Engineer: The target is a YCII-related domain-containing protein from Actinomycetes.

Target sequence: MRFLLMHRLDESASEAWNPSPEFVARMGGLVEDWINRGILITAEGVHPSAKGARVRKEHGAAVSATDGPFTEAKEVIGGFVLINAADRAEAVAHAAQYADLFDAVEVEVRQVVEFEDLPA

Starting minibinder: SLREYLTPGPLFALLARLYARPLPEARRRRAAAGNPNPTEEEERRERKAVLEETIEAVLEIVEAAQ

In silico complex, binder last:
Amino acid sequence: MRFLLMHRLDESASEAWNPSPEFVARMGGLVEDWINRGILITAEGVHPSAKGARVRKEHGAAVSATDGPFTEAKEVIGGFVLINAADRAEAVAHAAQYADLFDAVEVEVRQVVEFEDLPA
Amino acid sequence: SLREYLTPGPLFALLARLYARPLPEARRRRAAAGNPNPTEEEERRERKAVLEETIEAVLEIVEAAQ
């Protein structure tokens, strides 16, 4: 099964982040472990929200767009990881390891739909 | 600035990309020597060396930004 780990964070807290050499080496060890065990499919971080935009379509309205930064939002999308896991419990355990790399973060864990998951 | 990208998400993704990517320099050296295809162990060792170099480069950048 595949799971999306979408993370959101407060960008002001991220600007204060100052990792130790030990911490960066530990992150590299997690990357190495996940790749060698076939857990990691892909990972992407995104540029600051100031470089982004939101596009919205509401019922009965024209498409609209607003530029970042998203100062009204406490937390914004920081990136994602796509992983292999046997079940949701294992995916949550992996997400906990990823979340532990942050001082503060929310990681939403969502199973990716596969063709074989569709009802007959 | 570079400091805007010193967060766990982008850094994890960068380390993952560098660890998993083909090693163009090592491939060029092996191709020049007439041996373009690495063993699995050679590739893993080369990937780890690149990852370690990237970690050092990131730490230098973090130190300079303080």

Analyst: Every structure and every effect on binding discussed here comes from computation rather than measurement.

Engineer: Consider tyrosine in place of the binder's Leu51, which rests against target Gly28 from helix 3. Does it raise, lower, or preserve binding?

Analyst: It lowers predicted binding, so the starting design remains the incumbent. The variant has no reliable docked position. A target glycine lets the helices approach closely, which may leave too little room for an aromatic ring.

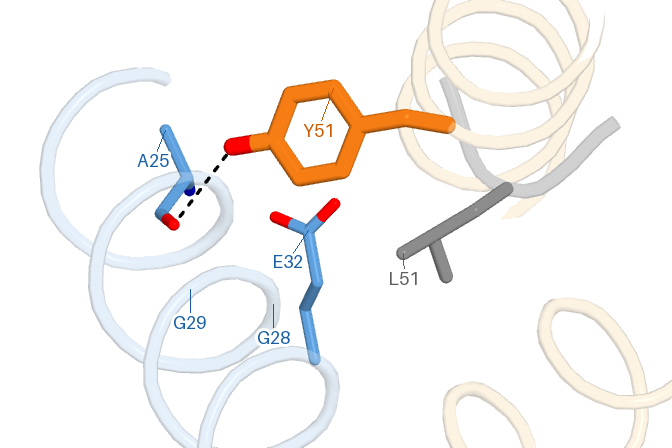
Tyrosine (orange) in place of binder Leu51 (gray), with target Ala25, Gly28, Gly29 and Glu32 in blue. These views use one predicted model apiece and draw its polar contacts as dashes; only those that persist from model to model count as bonds in the text.

Engineer: Binder Phe12, in helix 2, nestles among target Met27, Leu30, Val31, Trp34, Leu40, Ala43, Tyr98 and Leu101. With lysine in its place, is binding tightened or loosened?

Analyst: Greatly loosened, by the look of the prediction, and no convincing complex emerges. Lysine probably both underfills this hydrophobic pocket and buries a charge without a partner.

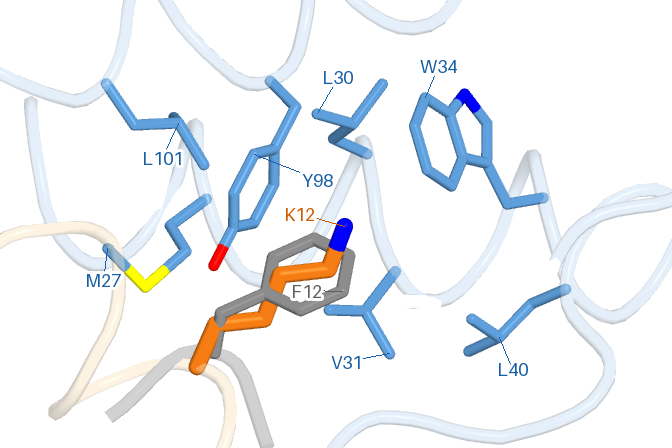
Lysine in place of binder Phe12, overlaid on the earlier pose amid target Met27, Val31, Trp34 and Tyr98.

Engineer: Binder Pro8 starts helix 2, touching target Trp17, Leu101 and Phe102. Predict how phenylalanine in its place affects complex formation.

Analyst: Complex formation is predicted to be disfavoured. The ring leaves target Trp17 and adds Phe23, Met27 and Tyr98. Binder Phe12 trades target Leu30 for Val81, and binder Tyr5 loses its hydrogen bond to target His47. The extra bulk seems to disturb the surrounding fit.

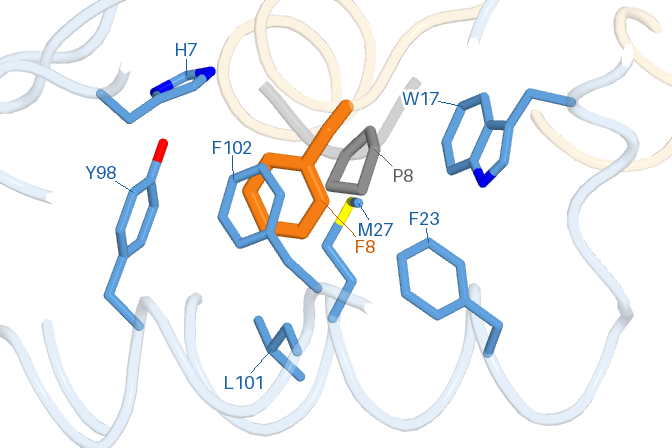
Phenylalanine in place of binder Pro8, with target Trp17, Phe23, Met27, Tyr98, Leu101 and Phe102.

Engineer: Consider histidine in place of binder Gly9, which grazes target His7, Gly45, Tyr98 and Phe102 from helix 2. Does binding rise, fall, or hold?

Analyst: Predicted binding falls sharply, and the binder's placement becomes uncertain. The helix likely lies too near the target here to admit a ring.

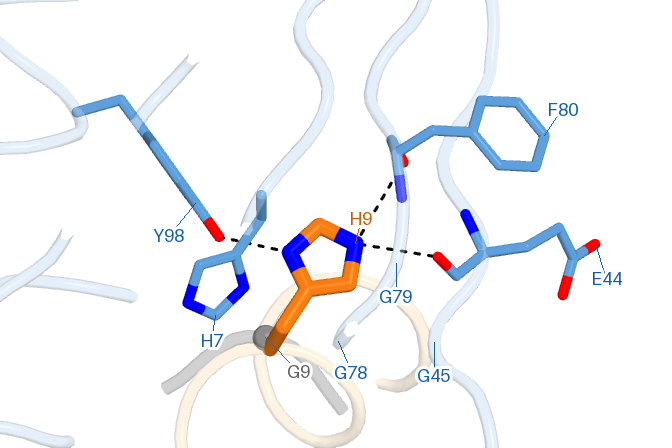
Histidine in place of binder Gly9, near target His7, Glu44, Gly45, Phe80 and Tyr98.

Engineer: Binder Leu59, in helix 3, meets target Pro21 and Val24. With lysine in its place, is binding tightened or loosened?

Analyst: Loosened, according to the model, with no dependable structure to inspect. These nonpolar target residues presumably suit leucine better than a flexible, charged chain.

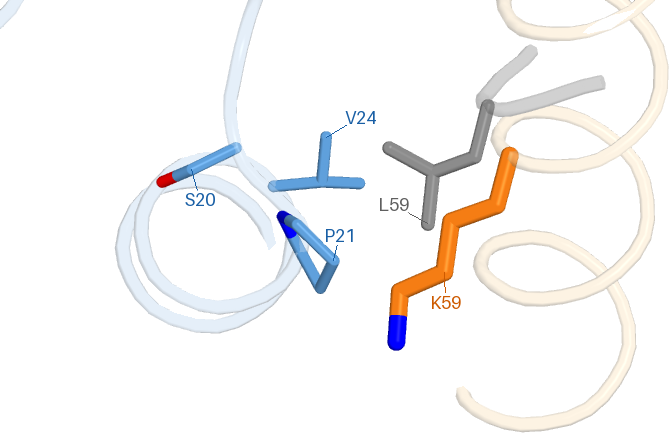
Lysine in place of binder Leu59, beside target Ser20, Pro21 and Val24.

Engineer: Further along helix 3, binder Val62 touches target Pro19. What does alanine in its place do to complex formation?

Analyst: It is predicted to disfavour it. Alanine keeps no consistent contact with the target, probably because a lone methyl group falls short of the proline ring.

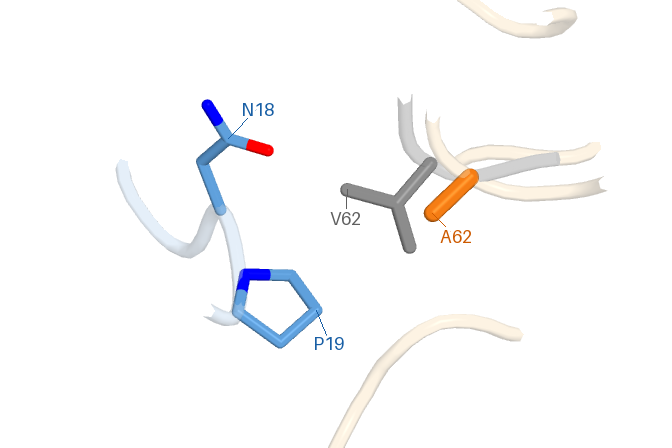
Alanine in place of binder Val62, with target Asn18 and Pro19.

Engineer: Binder Tyr19, in helix 2, lies against target Glu32 and Ile35 and hydrogen-bonds to Asn36. Does phenylalanine in its place raise, lower, or preserve binding?

Analyst: It lowers computed binding greatly, leaving no trustworthy pose. The mutation removes only a hydroxyl, which suggests that the bond to target Asn36 matters considerably.

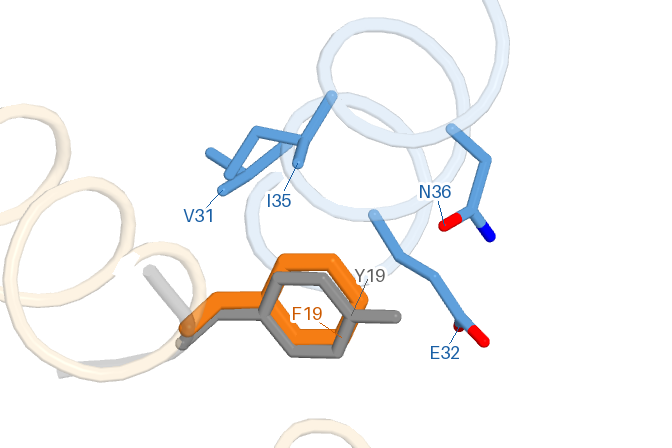
Phenylalanine in place of binder Tyr19, with target Val31, Glu32, Ile35 and Asn36.

Engineer: Next door, binder Ala20 just brushes target Ile35. With arginine in its place, is binding tightened or loosened?

Analyst: Tightened in the prediction, making this the new incumbent. Arginine lies along target Ile35 and hydrogen-bonds to the backbone of Leu40 and Ile41. Its length and hydrogen-bond donors suit exposed carbonyls, which plausibly helps in this design.

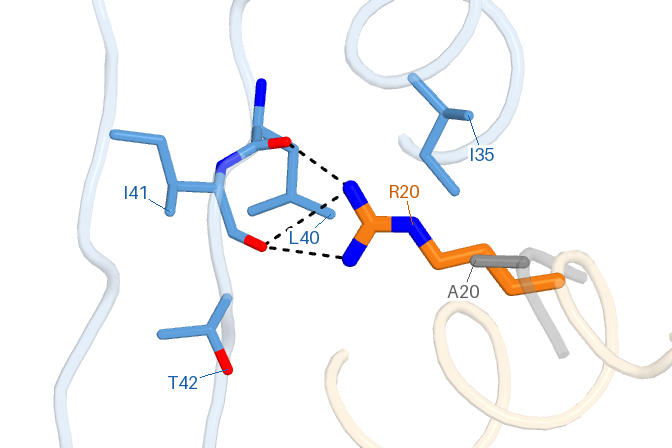
Arginine in place of binder Ala20, with target Ile35, Leu40, Ile41 and Thr42.

Engineer: Binder Ala13, in helix 2, sits against Ala43 and Glu44 on a target strand. Predict the effect of threonine in its place.

Analyst: Complex formation is predicted to be disfavoured. Threonine keeps both contacts and adds hydrogen bonds to the target backbone at Ala43, Glu44 and Gly45, so the contacts don't explain the loss. Its branched side chain may suit the helix less well.

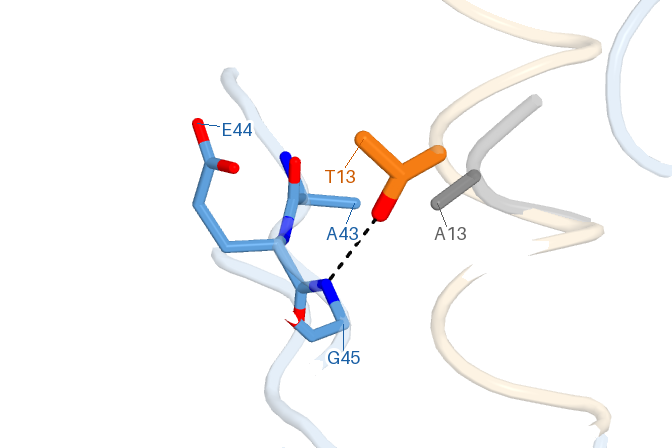
Threonine in place of binder Ala13, beside target Ala43, Glu44 and Gly45.

Engineer: Consider methionine in place of binder Leu6, which leans on target Trp17 from helix 1. Does it raise, lower, or preserve binding?

Analyst: It lowers modelled binding. Methionine only skims the tryptophan, suggesting that leucine's compact, branched shape fits the ring better.

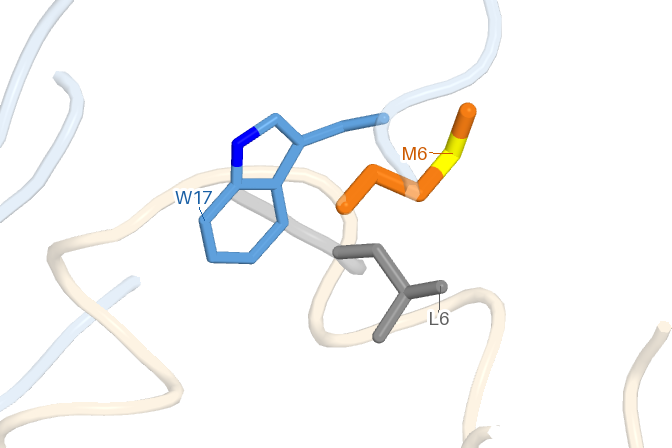
Methionine in place of binder Leu6, next to target Trp17.

Engineer: Also in helix 1, binder Tyr5 touches target His47 and Pro48 and hydrogen-bonds to His47 and Lys51. Does glutamine in its place tighten or loosen binding?

Analyst: It is expected to loosen it. Glutamine retains only the packing against target His47, and binder Leu15 loses touch with target Gly28. Glutamine apparently lacks the tyrosine's reach and broad surface.

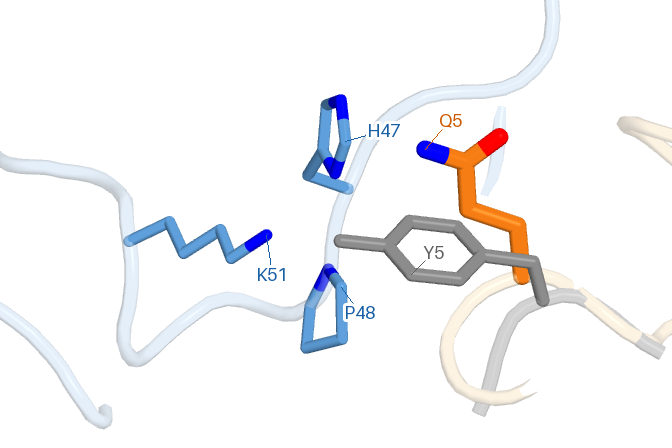
Glutamine in place of binder Tyr5, with target His47, Pro48 and Lys51.

Engineer: Binder Ala16, in helix 2, lightly contacts target Val31, Ile35 and Leu40. Predict the outcome of arginine in its place.

Analyst: Complex formation is predicted to be strongly disfavoured, and the binder cannot be placed with confidence. A long, charged side chain is probably too much for this small hydrophobic space.

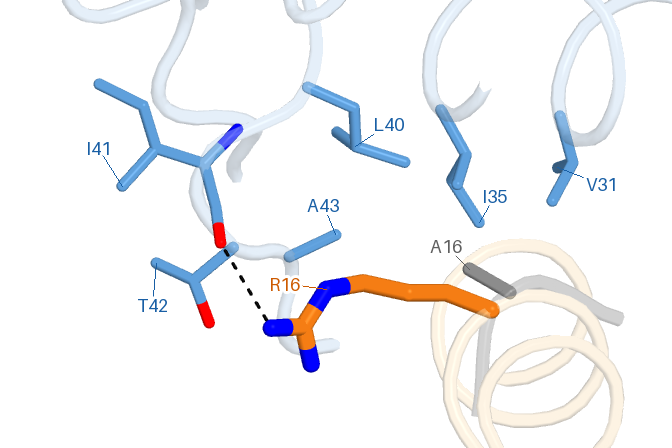
Arginine in place of binder Ala16, among target Val31, Ile35, Leu40 and Ala43.

Engineer: Consider phenylalanine in place of binder Leu15, which meets target Met27 and Gly28 from helix 2. Does binding rise, fall, or hold?

Analyst: Predicted binding rises, and the mutation joins Arg20 in the incumbent. The ring covers target Gly28 and Val31, perhaps using the flat surface that glycine leaves open. Elsewhere, binder Glu4 gains a salt bridge to target Lys51, and binder Arg20 and Arg47 reach target Leu40 and Asn36 respectively, while binder Tyr5 leaves target Pro48.

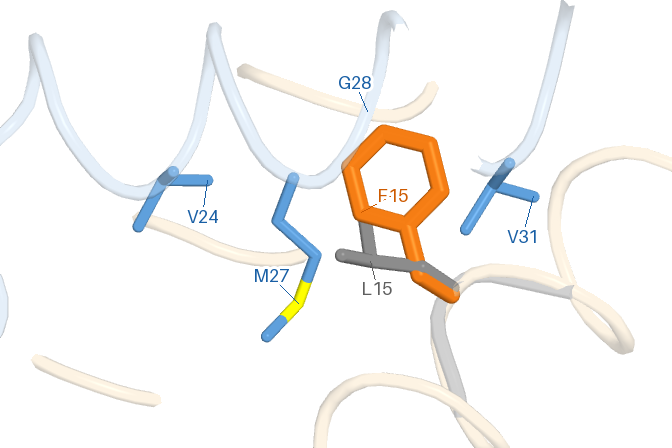
Phenylalanine in place of binder Leu15, with target Val24, Met27, Gly28 and Val31.

Engineer: Back to binder Ala16 and its faint contact with target Val31, Ile35 and Leu40. With valine in its place, is binding tightened or loosened?

Analyst: Seemingly neither in the model, so alanine stays. Valine settles against target Val31 and Leu40, and binder Leu11 reaches target Pro19, but binder Phe12 and Arg20 both lose target Leu40. A small nonpolar addition appears tolerable, with gains and losses perhaps cancelling.

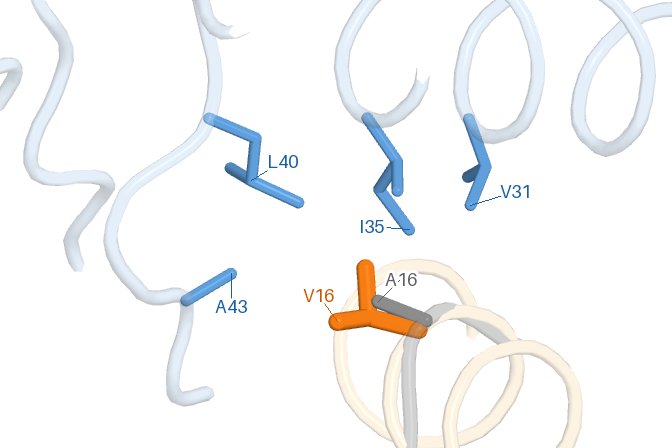
Valine in place of binder Ala16, with target Val31, Ile35, Leu40 and Ala43.

Engineer: Binder Pro22, in helix 2, has no lasting contact with the target. Predict how arginine in its place affects complex formation.

Analyst: Complex formation is predicted to be favoured, so Arg22 enters the incumbent. It makes no consistent target contact either, though binder Leu11 now meets target Pro19 and binder Phe15 meets target Val24. The effect looks indirect: replacing proline may let the helix settle differently.

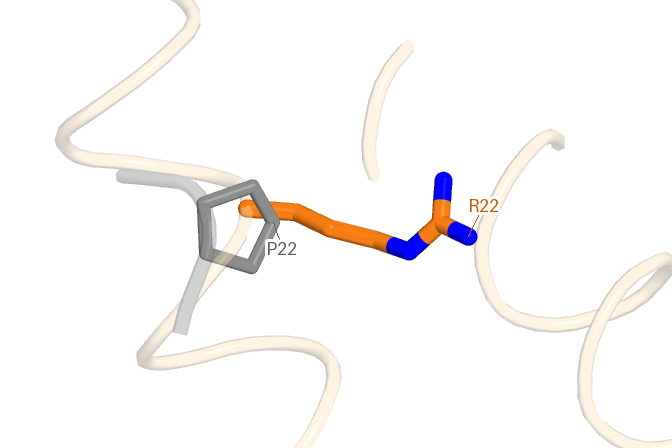
Arginine in place of binder Pro22, with no target residue near enough to show.

Engineer: Binder Arg20 now touches target Ile35 and Leu40 and bonds to the backbone of Leu40 and Ile41. Does restoring alanine in its place raise, lower, or preserve binding?

Analyst: It roughly preserves predicted binding, and the incumbent keeps arginine. Alanine merely grazes target Ile35, so the contacts don't account for this. The earlier benefit may depend on context, mattering less once binder Phe15 and Arg22 are present.

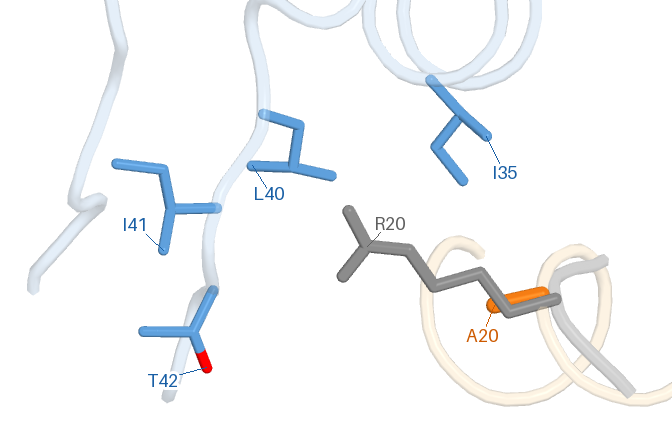
Alanine in place of binder Arg20, with target Ile35, Leu40, Ile41 and Thr42.

Engineer: Binder Thr7, in a loop, skims target Trp17. With arginine in its place, is binding tightened or loosened?

Analyst: Neither, by the look of the prediction, so threonine stays. Arginine only brushes target Glu11, Trp17 and Pro48, while binder Phe15 loses target Val24. Such glancing contacts probably contribute little.

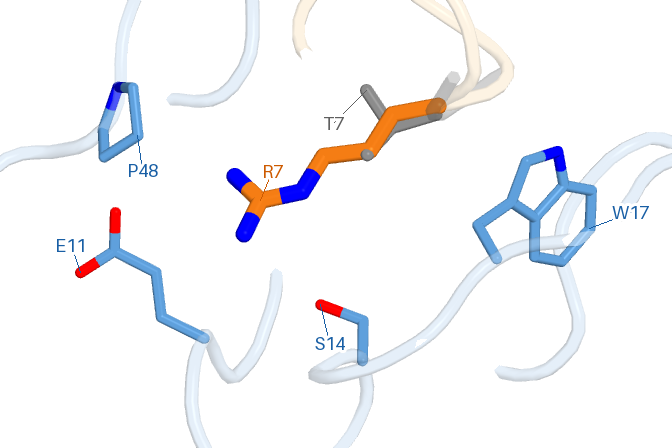
Arginine in place of binder Thr7, near target Glu11, Ser14, Trp17 and Pro48.

Engineer: This step puts threonine in place of binder Arg27, a helix 2 residue just within reach of target Asn36. What happens to complex formation?

Analyst: It is predicted to be essentially unaffected, and the incumbent stands. Threonine makes no persistent target contact, and binder Phe15 again loses target Val24. The position seems peripheral.

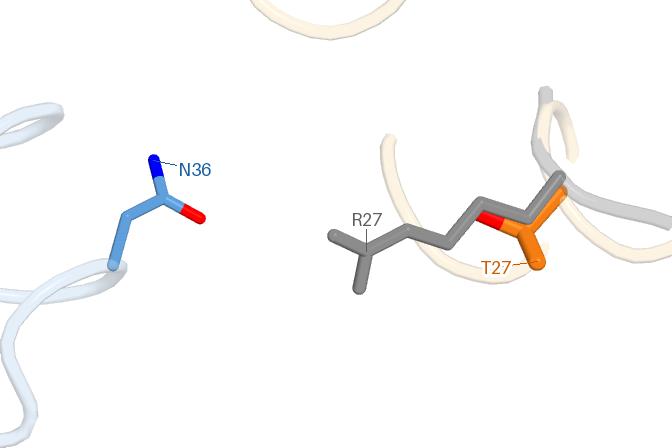
Threonine in place of binder Arg27, with target Asn36.

Engineer: Consider serine in place of binder Glu4, in helix 1, which by now only grazes target Pro48. Does it raise, lower, or preserve binding?

Analyst: It more or less preserves computed binding and is not carried forward. Serine grazes the same proline, suggesting that the charge contributes little here.

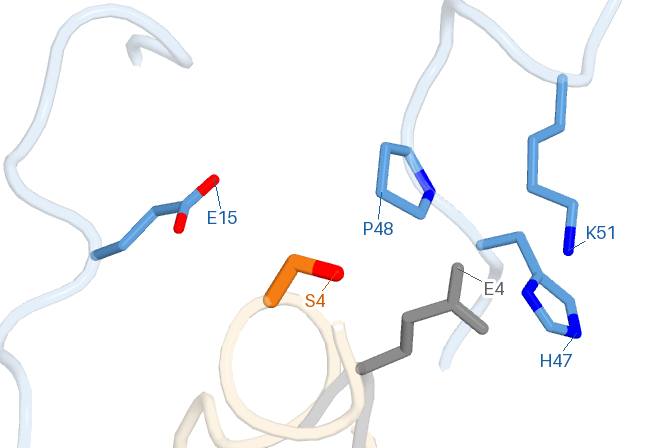
Serine in place of binder Glu4, near target Glu15, His47, Pro48 and Lys51.

Engineer: Which design comes out best overall?

Analyst: The one with phenylalanine in place of Leu15 and arginine in place of both Ala20 and Pro22. It is predicted to bind far better than the starting design, with a confidently modelled interface.

Its sequence: SLREYLTPGPLFALFARLYRRRLPEARRRRAAAGNPNPTEEEERRERKAVLEETIEAVLEIVEAAQ

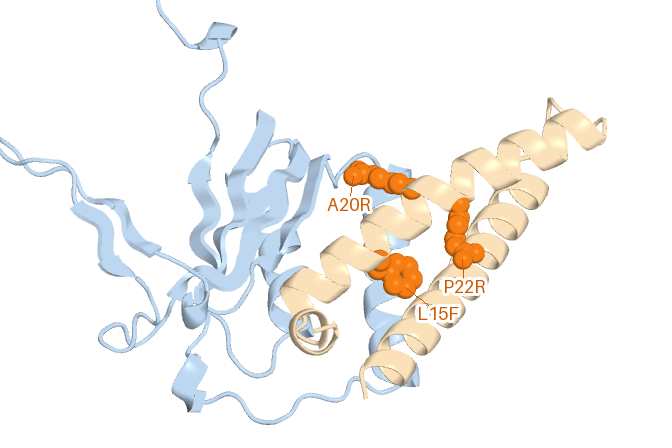
The whole final complex, with the target pale blue, the binder pale orange and the changed side chains as orange spheres.

Engineer: What does this target want from a binder?

Analyst: The predictions favour an interface centred on binder helix 2, with Phe12 filling the hydrophobic pocket, Phe15 covering target Gly28 and Val31, and Tyr19 offering its hydroxyl to target Asn36. Around these, they favour compact binder residues: Pro8, Gly9, Ala13, and alanine or valine at position 16.

On the flanks, they favour keeping the binder's aliphatic Leu6, Leu51, Leu59 and Val62, along with Tyr5. Binder Arg17 and Arg47 form modelled salt bridges to target Glu44 and Glu32 respectively, though no step isolates their value. Binder Arg20 reaches the target backbone but seems dispensable in the final design, while arginine is preferred to proline at position 22, away from the interface.

The predictions argue against long, charged side chains at binder positions 12, 16 and 59, and against aromatic rings at 8, 9 and 51. They also caution against chasing extra contacts: at positions 8 and 13, the smaller side chain is favoured even though the larger one makes more interactions.